# Designing a minibinder for a DUF982 domain-containing protein

The target was the DUF982 domain-containing protein from Phyllobacterium myrsinacearum.

Target sequence: MVVLMMECQYNMVTRGLGCFWASHIMRKLTFESVTVETRQIGTYRSIASVKEAAEFLSDDWPARHGPSYLAAQQICLDALNGERTVGEARKAFIAAAKTVDIFVQDRR

Starting binder sequence: MSSSEVRRILKRQYRKIIRLIRRIKGQDPDLARILKRMARIILELLRELDGSDFDAEDFFEEEEEEEEEEEEE

All structures here were predicted, and every binding outcome was computed from them rather than measured.

## The binder's first two helices and their connecting loop

The first mutant carried L10M, in helix 1 of the binder, where L10 rested against target L70. Predicted binding was unchanged. Methionine kept that contact, suggesting that either nonpolar side chain could cover the target leucine. The starting design remained the template, the best design so far, from which each mutant was made and against which it was judged.

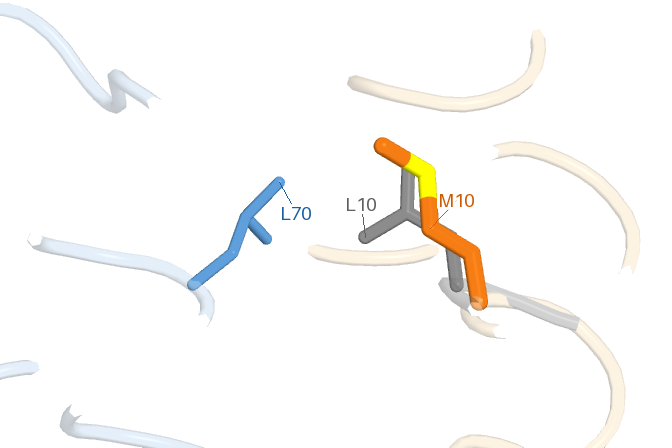
L10M beside target L70, with the old side chain in gray, the new one in orange and the target in blue. In every panel, a dashed line is a polar contact in that particular model; only those that persist from model to model count as bonds in the text.

In helix 2, L35D replaced a leucine that only grazed target L77 and L80. This reduced predicted binding. Aspartate retained a faint contact with target L77, and binder M38 gained partners. A charge beside these leucines was probably costly, because it would have to shed water without finding a polar partner.

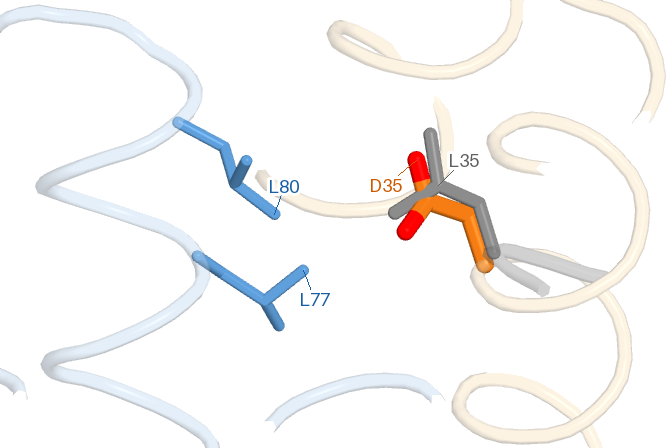
L35D with target L77 and L80.

D28E+I34L+R37Y altered the loop and helix 2 together. Binder D28 had formed a salt bridge with target K51, I34 had lain against target K51, A54 and E55, and R37 had paired with target D59. Predicted binding fell sharply. The mutant could not be placed reliably on the target, so no contacts were available to show which replacement was responsible.

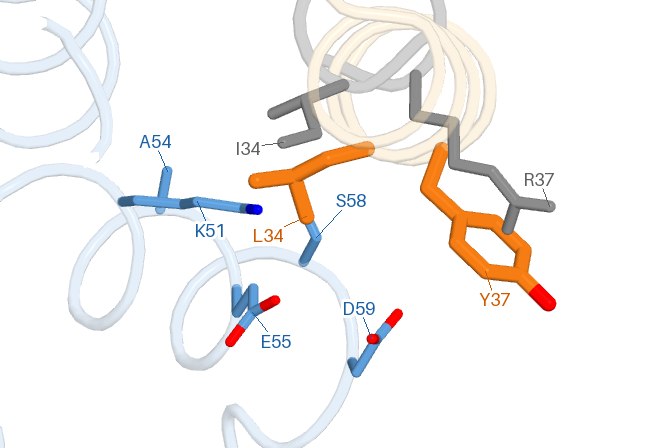
I34L and R37Y with target K51, A54, E55, S58 and D59.

D28E+L31A+I34W changed three binder residues gathered around target K51, of which L31 also reached target M26 and L80. The result was a large reduction in predicted binding, with no dependable bound arrangement. Alanine may have left a gap and tryptophan may have crowded its neighbors, but neither effect could be separated from that of the longer acid at position 28.

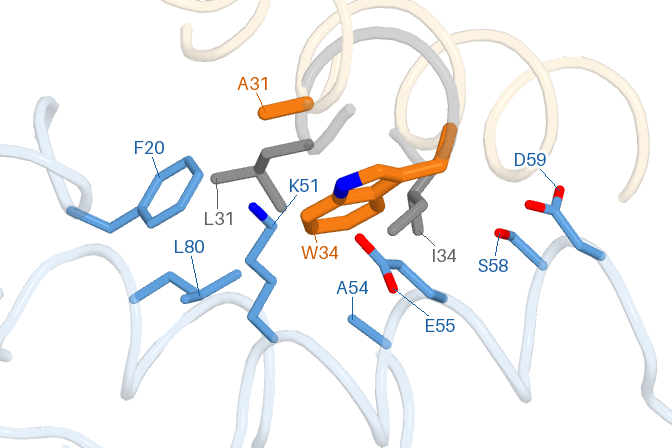
I34W and L31A with target F20, K51, A54, E55, S58, D59 and L80.

The single replacement R37H removed the arginine that leaned on target D59 and formed a salt bridge with it. Predicted binding held steady, and the template was retained. Histidine hydrogen-bonded to target D59 and touched target S58. These contacts apparently made up for the salt bridge, so arginine itself did not seem essential.

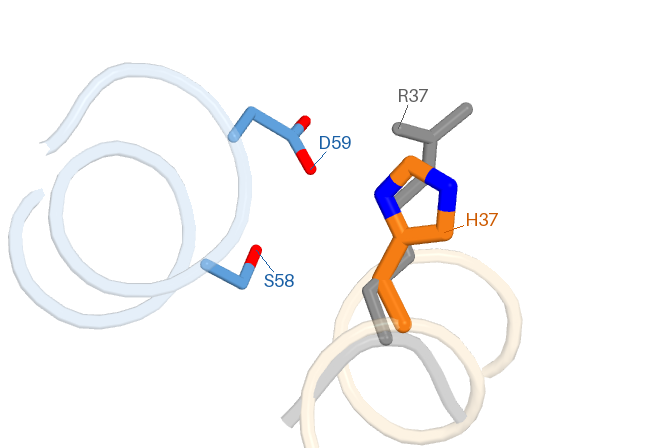
R37H with target S58 and D59.

D28F+L31D+M38T replaced the loop aspartate paired with target K51, the leucine touching target M26, K51 and L80, and the methionine lying against target A54 and Q73. Predicted binding was greatly reduced, and the binder's position became uncertain. Losing a salt bridge along with much nonpolar surface was a plausible cause, although the share of each replacement was unknown.

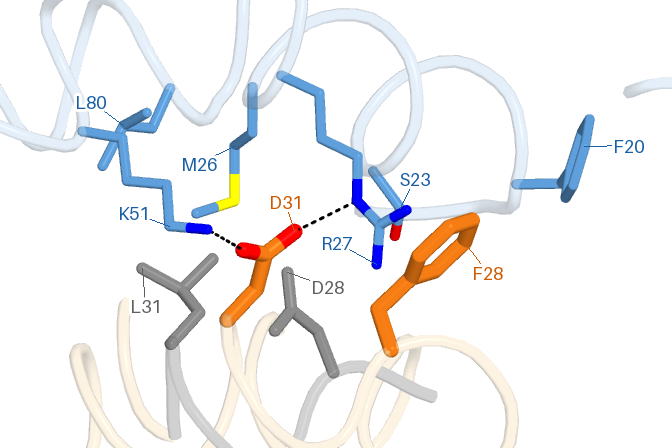
L31D and D28F with target F20, S23, M26, R27, K51 and L80.

In I9L+D28R+L31T, the same two partners of target K51, D28 and L31, changed along with binder I9, which brushed target Q74. Here too predicted binding dropped steeply, leaving no trustworthy model of the contacts. Arginine could have repelled the target lysine, and the small, polar threonine could have covered target L80 poorly.

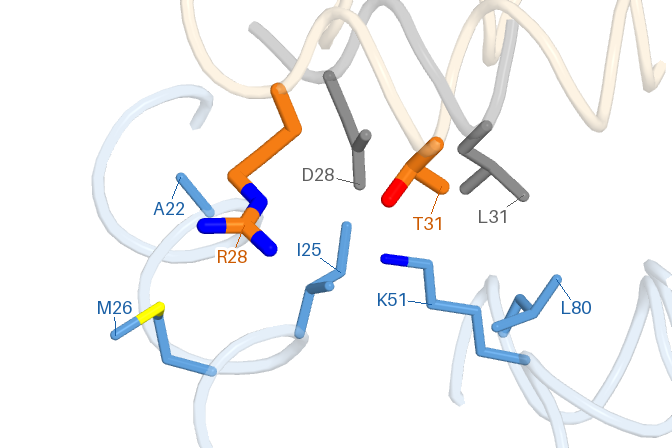
D28R and L31T with target A22, I25, M26, K51 and L80.

R37Y was then tested alone, again removing the salt bridge to target D59. It reduced predicted binding, though less than the earlier triple mutant containing it. Tyrosine touched target S58, as histidine had, but made no bond to target D59. The comparison suggested that a polar interaction with this aspartate mattered, and that D28E, I34L or both had added to the earlier loss.

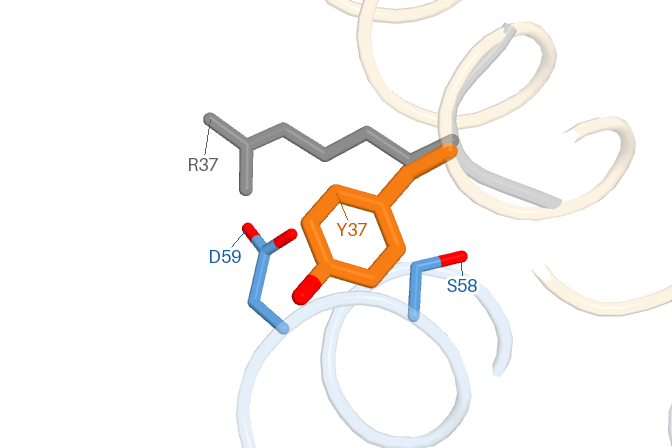
R37Y with target S58 and D59.

Q13S+K16R+L31R spanned both helices. Binder Q13 had touched target Q74, K16 had lain along target L77 while pairing with target D78 and E83, and L31 had met target M26, K51 and L80. A large loss of predicted binding followed, and the complex could not be modelled with confidence. Arginine at position 31 may have been unsuited to a nonpolar patch beside a lysine. Every mutant lacking L31 had fared badly, although each carried other replacements too.

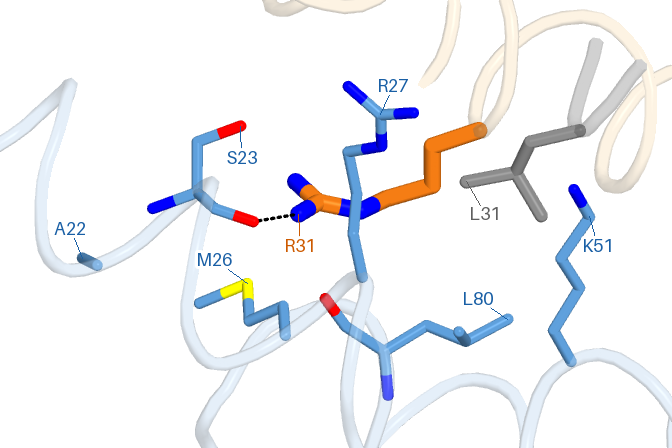
L31R with target A22, S23, M26, R27, K51 and L80.

## Along binder helix 1

Q13I exchanged the glutamine lying against target Q74 for a branched, nonpolar residue. Predicted binding improved. Isoleucine kept the contact with target Q74 and also reached target L70, probably burying more hydrophobic surface across one turn of the target helix. Elsewhere, binder M38 gained target S58 as a partner, while binder I42 lost target Q73. This mutant became the template.

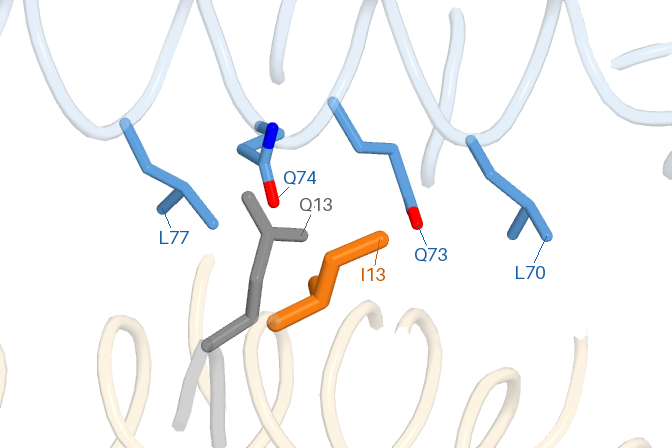
Q13I with target L70, Q73, Q74 and L77.

Two turns nearer the binder's N-terminus, V6R replaced a valine that scarcely reached target L70. The replacement improved predicted binding. Arginine lay against target L70 and hydrogen-bonded to the backbone of target H65, although binder I41 lost its contact with that histidine. Length was the likely advantage, since arginine offers a nonpolar stem for packing and a tip that can donate hydrogen bonds farther away. V6R joined Q13I in the template.

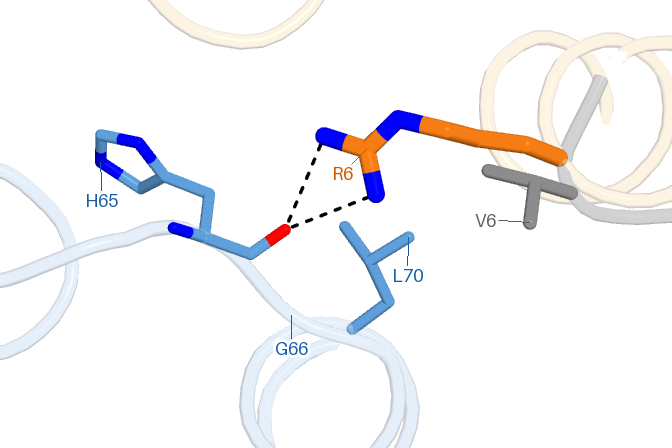
V6R with target H65, G66 and L70.

At the far end of the helix, I24V shortened a side chain that touched target M26. There was no appreciable change in predicted binding. Valine made no lasting contact with the target, which implied that the isoleucine's contact had contributed little. The template kept I24.

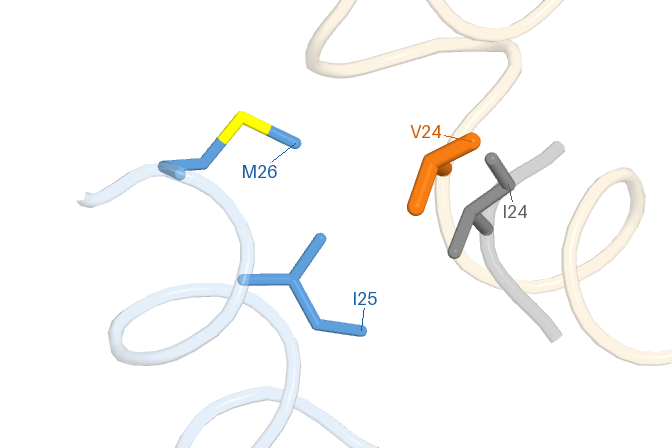
I24V with target I25 and M26.

The next mutant was I13N+L20I+Q27I. In the template, I13 covered target L70 and Q74, L20 met target L80 and N81, and loop residue Q27 skimmed target S23. Predicted binding stayed about the same. The binder shifted, and N13 hydrogen-bonded to target Q73 and the backbone of target L70 while still touching Q74. Binder I20 met target L77 and N81, and I27 had no stable partner. The new hydrogen bonds may have offset lost nonpolar packing, so position 13 did not appear strictly limited to hydrophobic residues. None of these replacements was kept.

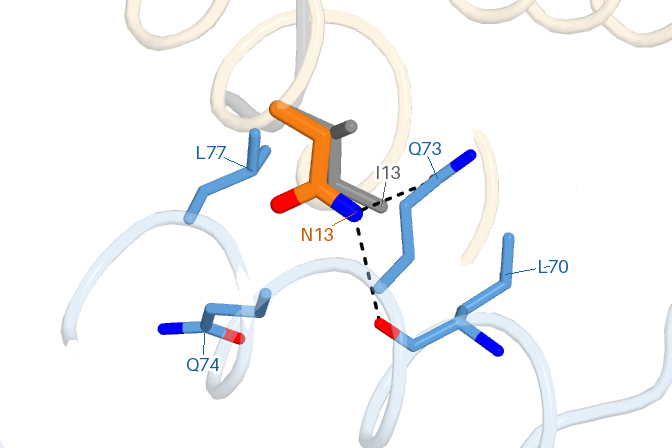
I13N with target L70, Q73, Q74 and L77.

## The surfaces around target H65 and N81

I41V+L45D+E63L involved helices 2 and 3. Binder I41 had rested on target S58 and L45 on target H65, whereas E63 had no persistent contact. Together the replacements improved predicted binding. Valine still reached target S58, aspartate added a hydrogen bond to target H65 while staying against it, and L63 found no regular partner. Binder I13 also gained contact with target Q73, though L10 lost target L70 and M38 lost target A54. A carboxylate is a good acceptor for a histidine ring NH, making L45D a plausible contributor, but it was not tested alone. All three replacements entered the template.

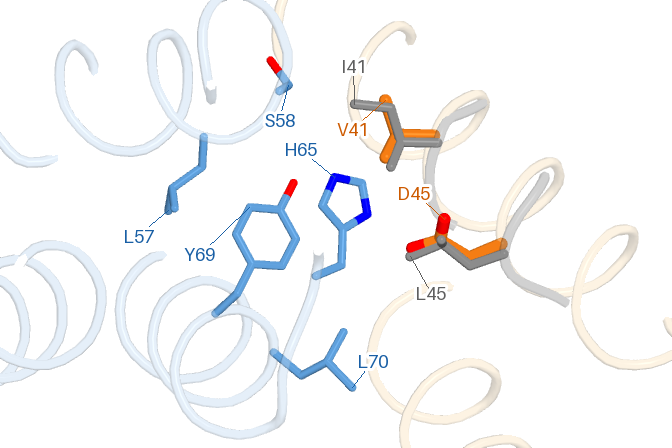
I41V and L45D with target L57, S58, H65, Y69 and L70.

L20V+R23A+D53N trimmed the leucine touching target L80 and N81, removed an arginine hydrogen-bonded to target N81, and neutralized a loop residue with no regular partner. Predicted binding was essentially unaffected. Valine kept target L80, alanine only brushed target N81, and binder N53 stayed unengaged. Binder R37 gained a salt bridge with target E55. Either the contacts with target N81 were worth little or gains elsewhere balanced their loss. The template stayed as it was.

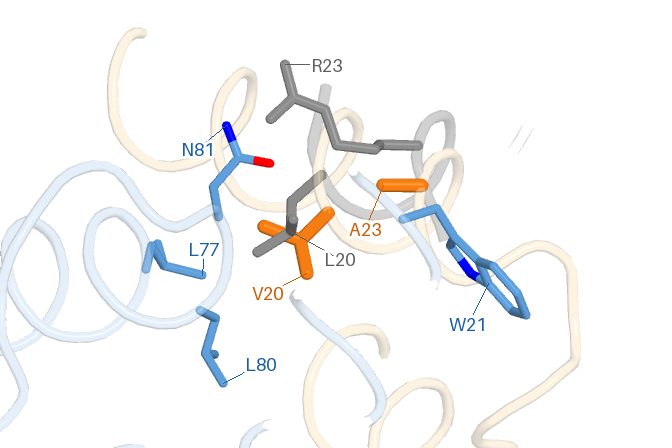
L20V and R23A with target W21, L77, L80 and N81.

R37K+V41H+D45L ran along one face of helix 2, where the old residues had paired with target D59, touched target S58 and hydrogen-bonded to target H65, respectively. This combination reduced predicted binding and was set aside. Lysine preserved the salt bridge, H41 hydrogen-bonded to target H65 and Y69, and leucine lay against target H65. The contacts did not clearly explain the decline. Loss of the aspartate, a bulky ring at position 41 or poorer packing by lysine might have outweighed the new hydrogen bonds.

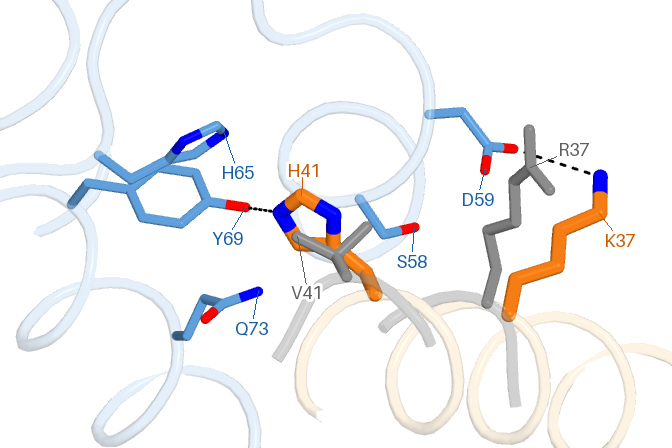
V41H and R37K with target S58, D59, H65, Y69 and Q73.

On its own, R23A removed the helix 1 side chain that hydrogen-bonded to target N81. It left predicted binding unchanged and was not adopted. Alanine had no consistent contact, supporting the inference that this bond was dispensable, perhaps because water could satisfy the target asparagine equally well.

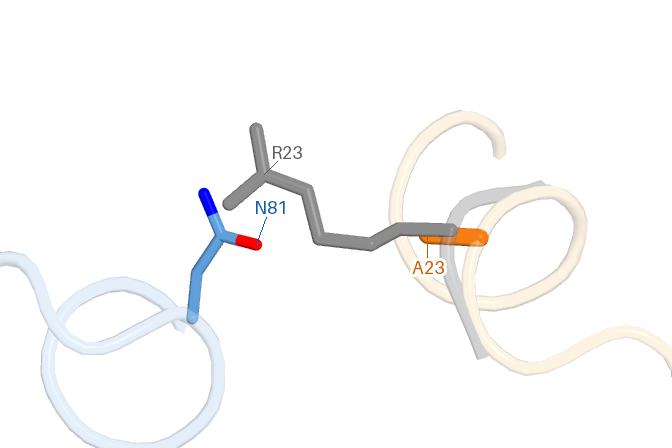
R23A with target N81.

## The interface as a whole

The best design was the template carrying V6R+Q13I+I41V+L45D+E63L. Its predicted binding was greatly improved over that of the starting design, and its interface was modelled with confidence.

Final binder sequence: MSSSERRRILKRIYRKIIRLIRRIKGQDPDLARILKRMARVILEDLRELDGSDFDAEDFFEELEEEEEEEEEE

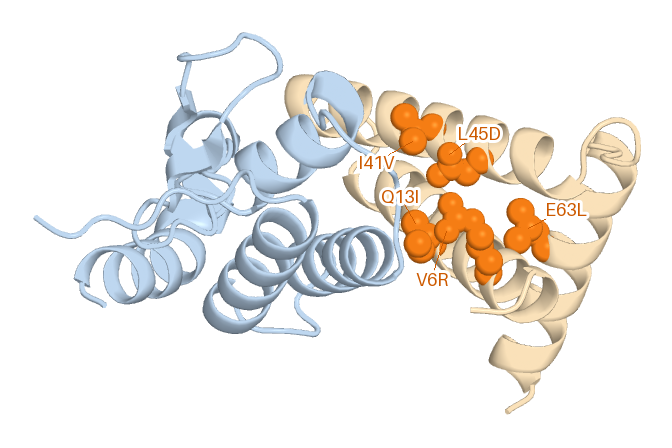
The final complex, with the target in pale blue, the binder in pale orange and the side chains that differ from the start as orange spheres.

On binder helix 1, the predictions favored covering the target's L70 and L77 with nonpolar surface, supported by nearby polar bonds. Arginine at position 6 reached both target L70 and the backbone of target H65. Isoleucine at 13 was preferred to glutamine, although asparagine was tolerated in a combination that shifted the binder. Binder I17 and K16 covered target L77, with K16 also pairing with target D78, but neither was tested alone. Positions 10, 20, 23 and 24 accepted the replacements tried.

In the loop and helix 2, the predictions favored keeping the acidic D28 and the nonpolar L31 and I34 around target K51, as well as M38 against target S58, Q73 and L77, though this evidence came only from combined replacements. Position 37 did best with a side chain able to bond to target D59, such as arginine or histidine. A small nonpolar residue at 41 and an aspartate at 45, facing target S58 and H65, were favored as part of a set with E63L. The predictions argued against an acid at 35, tyrosine at 37, the combination R37K+V41H+D45L and, most strongly, combined replacements that disturbed the binder's cluster around target K51.